User: The target is a HepT-like domain-containing protein from Eubacteriales.

Target sequence: MTRKQFTIIATRLKEELENIRSLCKELSDRGLTGSKKKIKSVLPPGDTFILRAIGSILHDFYVSVENIFETVAREIDESIPTGEHWHRELLLRMVLDIPEVRPPLLSRETAGKLDEFRAFRHVFRNVYGFNLSPDRIVDLVNRLIHTADCLEQEVHTFIQTMKKVMPGE

Starting binder: MDIIDRIEEYAKKNKTPDTYWDAWDWFEENLDKMSPEEMLRMFDILFDLADALLKNGLSAFDRYFARQ

Advisor: All structures and binding changes here are computed rather than measured, with each outcome reflecting a model's assessment of that variant's interface.

User: What do the binder replacements Y20→F and F43→T do?

Advisor: Predicted affinity is much lower, and the model cannot place the binder reliably. In the starting design, Y20 hydrogen-bonds to the target's D115, and F43 lies against its A119, F120, V123 and R136. Phenylalanine lacks the bonding hydroxyl and threonine is far smaller than the ring it replaces, so either could be responsible.

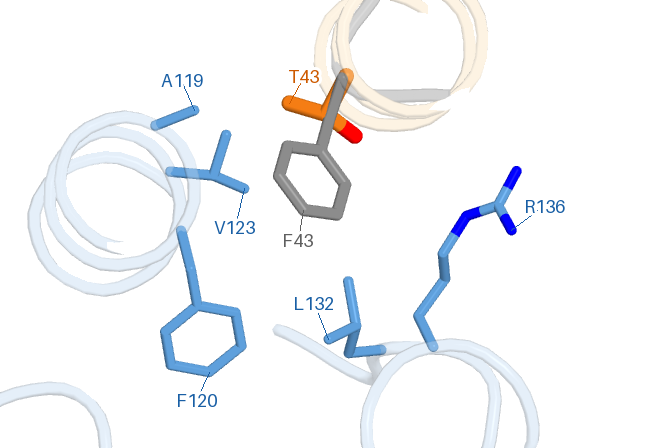
F43→T laid onto the earlier pose by the target's A119, F120, V123 and R136, with the old side chain gray, the new orange and target residues blue. Each close-up shows one of several predicted models, with close polar atoms joined by dashes; only those that persist from model to model count as bonds in the text.

User: What about W24→Q with S59→D?

Advisor: The pair is computed to be unfavorable. W24 covers the target's R118, A119 and H122, whereas glutamine hydrogen-bonds to D115 and R118, perhaps a poor exchange for a broad ring. D59 stays against the target's R108 but loses serine's hydrogen bond to its backbone.

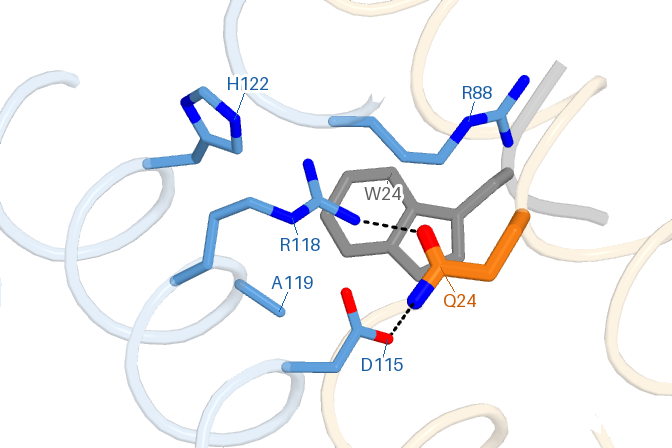
W24→Q with the target's D115, R118, A119 and H122.

User: And W21→H with F47→Y?

Advisor: This trial is predicted to be very harmful. H21 hydrogen-bonds to the target's R88, where tryptophan offered a large surface. Y47 gains a hydrogen bond to the target's D139 but loses touch with R143. The new polar bonds apparently fail to make up for the lost contact.

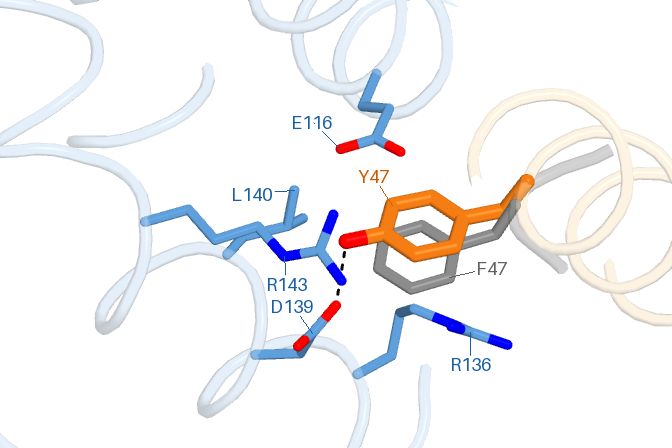
F47→Y among the target's E116, R136, D139, L140 and R143.

User: How do D51→F and F65→N fare?

Advisor: Predicted affinity falls sharply, and no dependable pose emerges. Phenylalanine cannot keep D51's salt bridge to the target's R143, and polar asparagine seems ill suited to the target's greasy V95 and L96, where F65 rests.

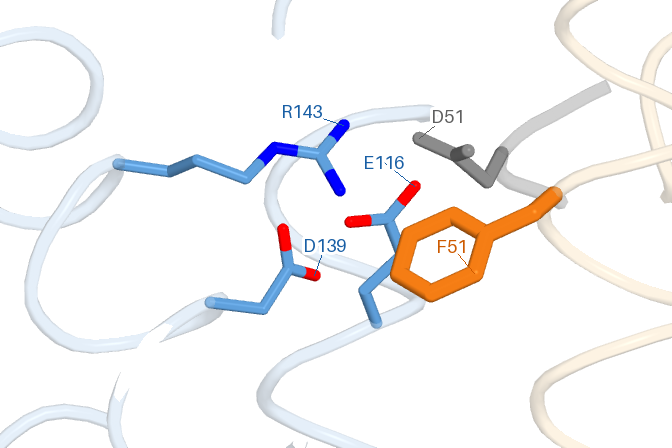
D51→F near the target's E116, D139 and R143.

User: Next are F27→K and E28→D.

Advisor: They are computed to be strongly unfavorable, leaving the binder's placement uncertain. Lysine puts a charge where F27 leans on the target's H122. E28 hydrogen-bonds to the target's H85 and pairs with R88 and R118, a network the shorter aspartate may not span.

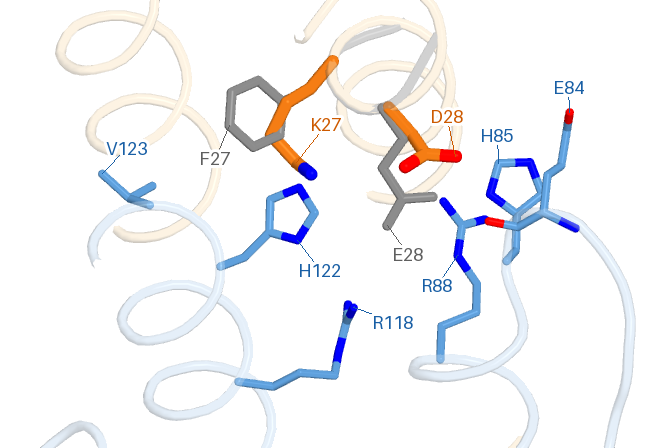
E28→D and F27→K laid onto the earlier pose, near the target's H85, R88, R118 and H122.

User: What happens with L31→T and S59→T?

Advisor: Predicted affinity is higher, making this the best design so far. L31 only rests against the target's H122, while threonine hydrogen-bonds to it. T59 still touches the target's R108, without serine's backbone bond. The H122 bond is a plausible source of the gain, though neither replacement is tested alone.

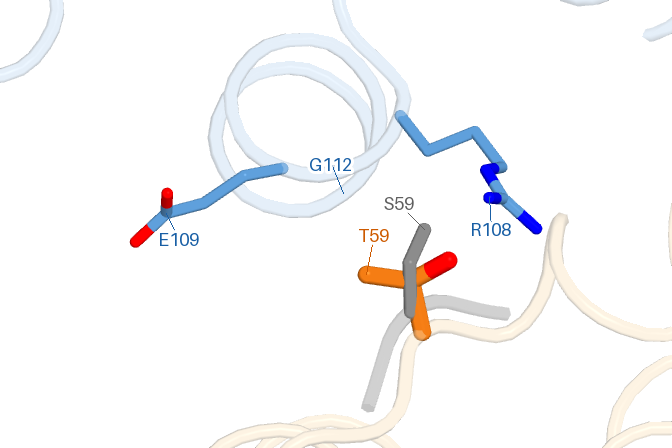
S59→T beside the target's R108, E109 and G112.

User: On that design, what do L40→I and D44→N do?

Advisor: They are predicted to be very harmful. I40 only grazes the target's N131, which leucine contacts more fully. N44 reduces a salt bridge with the target's R136 to a hydrogen bond, so the missing charge may matter.

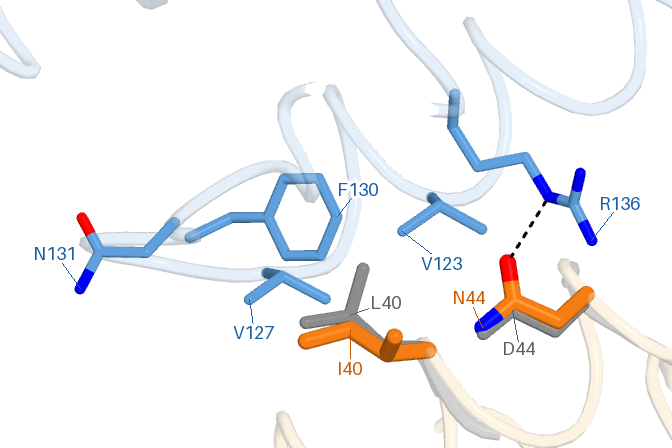
L40→I and D44→N with the target's V127, N131 and R136.

User: How about E28→D, P36→Q and D48→L?

Advisor: The combination is computed to be unfavorable. D28 keeps the target's H85 and R88 but loses R118, and L48 gives up a salt bridge to R136. Q36, unlike proline, hydrogen-bonds to the target's N131 and the backbone of Y128, seemingly too little compensation.

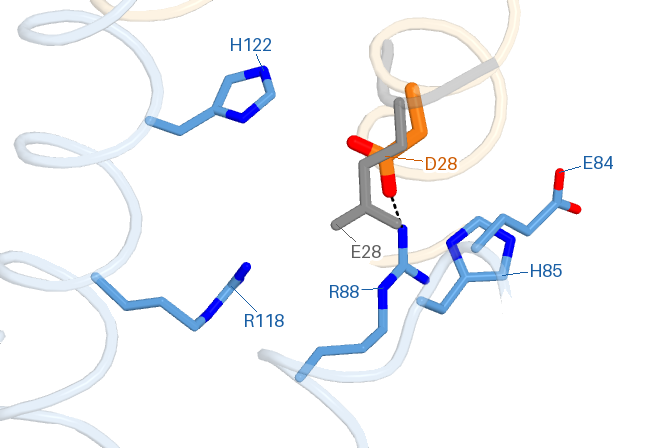
E28→D with the target's H85, R88 and R118.

User: And Y20→H with F43→N?

Advisor: Predicted affinity is far lower. H20 loses tyrosine's hydrogen bond and scarcely reaches the target's D115. N43 keeps V123 but lets go of A119, F120 and R136. As in the first trial, both positions change together, so their effects cannot be separated.

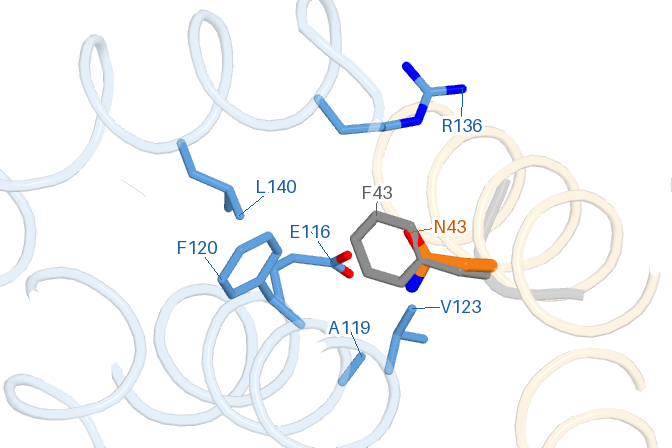
F43→N by the target's A119, F120, V123 and R136.

User: What comes of D25→Y and Y64→F?

Advisor: Together they are computed to be highly unfavorable. Y25 lies against the target's H85 in place of aspartate's salt bridge to R88. F64 keeps tyrosine's contact with the target's L92, which makes the lost charge pair the likelier cause.

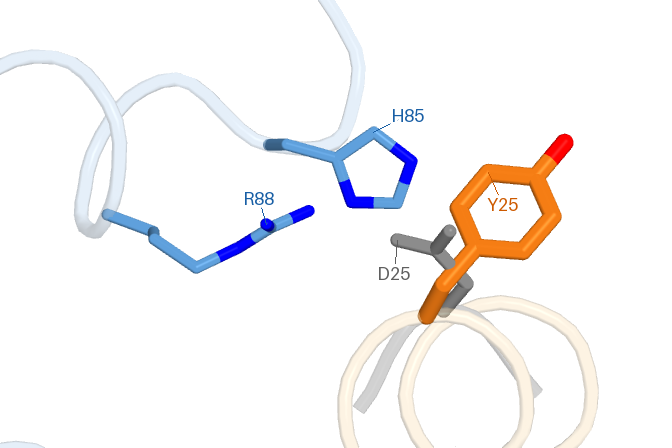
D25→Y near the target's H85 and R88.

User: What about A60→V and A66→P?

Advisor: These are predicted to be harmless, with affinity about unchanged. Neither alanine has a lasting target contact. Valine reaches the target's D115 and proline brushes R108, but the added contacts bring no clear benefit, and neither replacement is kept.

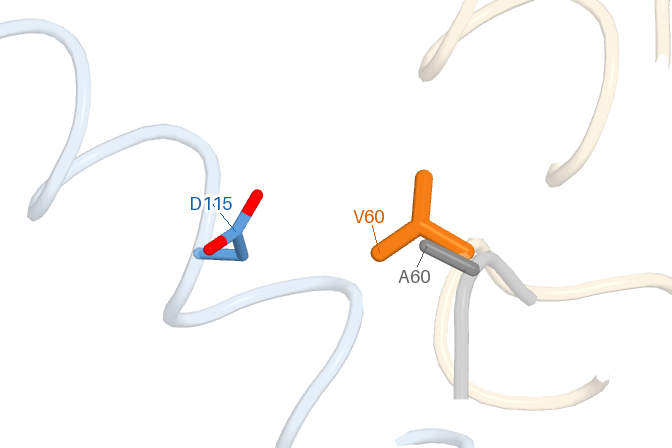
A60→V beside the target's D115.

User: How do F27→L, M39→I and D44→N turn out?

Advisor: Predicted affinity drops steeply. L27 keeps the target's H122 but loses V123, and I39 shifts from N126 to V123 and V127. N44 again forfeits the salt bridge to R136. That loss now accompanies both poor results with D44→N, suggesting the charge is important.

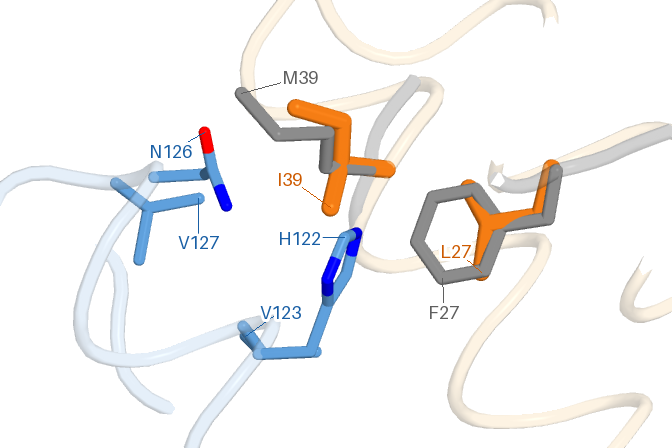
M39→I and F27→L with the target's H122, V123, N126 and V127.

User: And F47→M, L54→R and A60→V?

Advisor: The set is predicted to be helpful and becomes the best design so far. M47 keeps the target's E116 and R136 and adds A119, while releasing D139, L140 and R143. Where leucine hardly meets the target's E116, R54 forms a salt bridge, despite the nearby positive R143. V60 touches D115, and the binder's D51 loses its bridge to R143. Since V60 brought no clear gain earlier, M47 or R54 more likely accounts for this one.

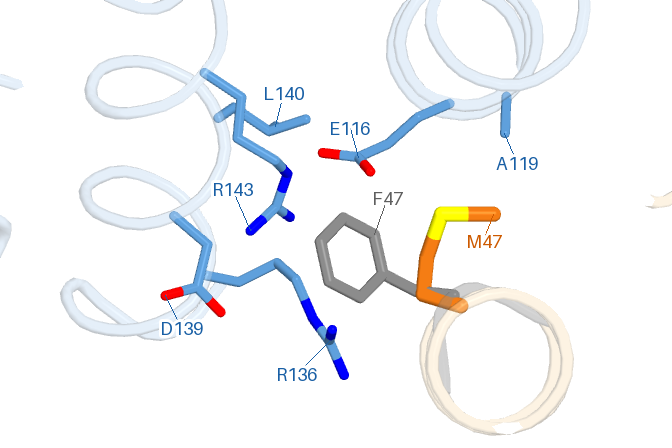
F47→M among the target's E116, A119, R136, D139, L140 and R143.

User: From there, what do E29→R, M47→Q and F65→H do?

Advisor: They are computed to be unfavorable. R29 removes a like-charge pairing with the target's E84 but makes little contact. Q47 loses the target's A119, and H65 leaves phenylalanine's site on V95, L96 and R108. Both of those positions seem to prefer nonpolar side chains.

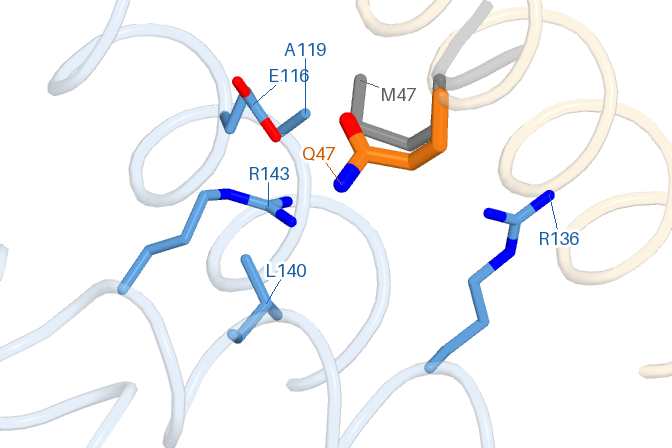
M47→Q with the target's E116, A119 and R136.

User: What about W21→Q with F61→M?

Advisor: Predicted affinity is much lower. Q21 nearly loses tryptophan's contact with the target's R88, and the binder's E28 no longer pairs with that arginine. M61 keeps phenylalanine's contacts with the target's L92, A111, G112 and D115, but not L91. This trial alone cannot apportion the loss.

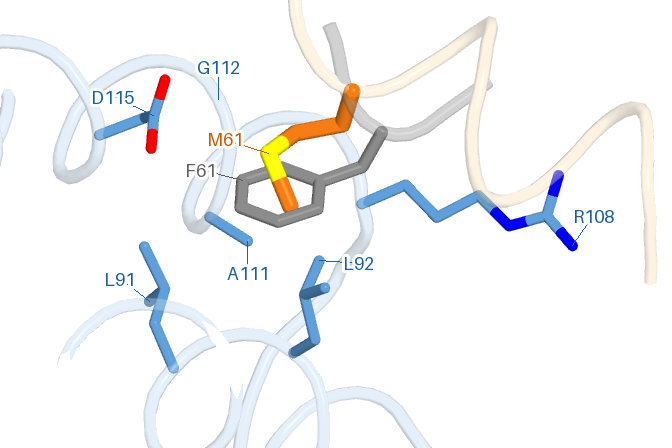
F61→M by the target's L91, L92, A111, G112 and D115.

User: And L40→I with F61→M?

Advisor: This pair is computed to be favorable, giving a new best design so far. Like leucine here, I40 touches the target's V127, N131 and L132. M61 retains all of phenylalanine's partners and adds R108, while the binder's W21 gains the target's D115 and R118. The flexible methionine may let this region settle more closely. Both replacements appeared in poor trials, so suspicion there shifts toward their companions, D44→N and W21→Q.

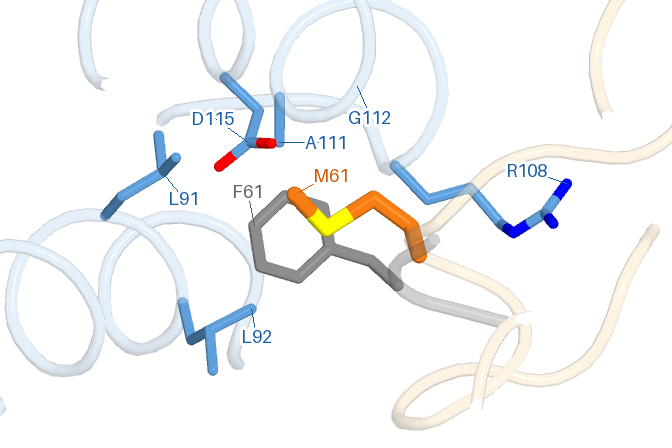
F61→M among the target's L91, L92, R108, A111, G112 and D115.

User: Which design is best overall, and what does this target want?

Advisor: That last design is best, with predicted affinity far above the start and a confidently modelled interface. It carries L31→T, L40→I, F47→M, L54→R, S59→T, A60→V and F61→M.

Final binder: MDIIDRIEEYAKKNKTPDTYWDAWDWFEENTDKMSPEEMIRMFDILMDLADALRKNGLTVMDRYFARQ

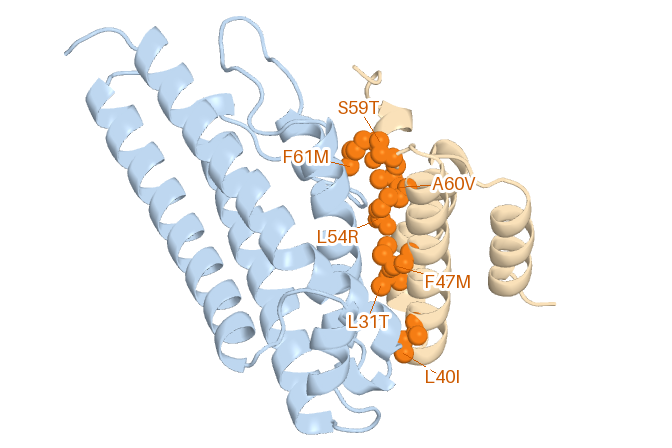
The final complex, with the target pale blue, the binder pale orange and the changed side chains as orange spheres.

Although replacements always come in groups, the predictions favor large aromatics at binder positions 20, 21, 24, 27 and 43, against the target's R88 and its helix from D115 to V123. They favor nonpolar side chains at 47, 61 and 65, with methionine suiting the first two and phenylalanine covering the target's L92, V95 and L96.

Around these, the predictions favor acids facing the target's arginines: D25 and the long E28 toward R88, E28 also toward R118, and D44 and D48 toward R136. Threonine at 31 for the target's H122 and arginine at 54 for its E116 both belong to improved designs. Avoid neutralizing or shortening those acids, or trading broad rings for smaller polar groups, even when a new hydrogen bond appears.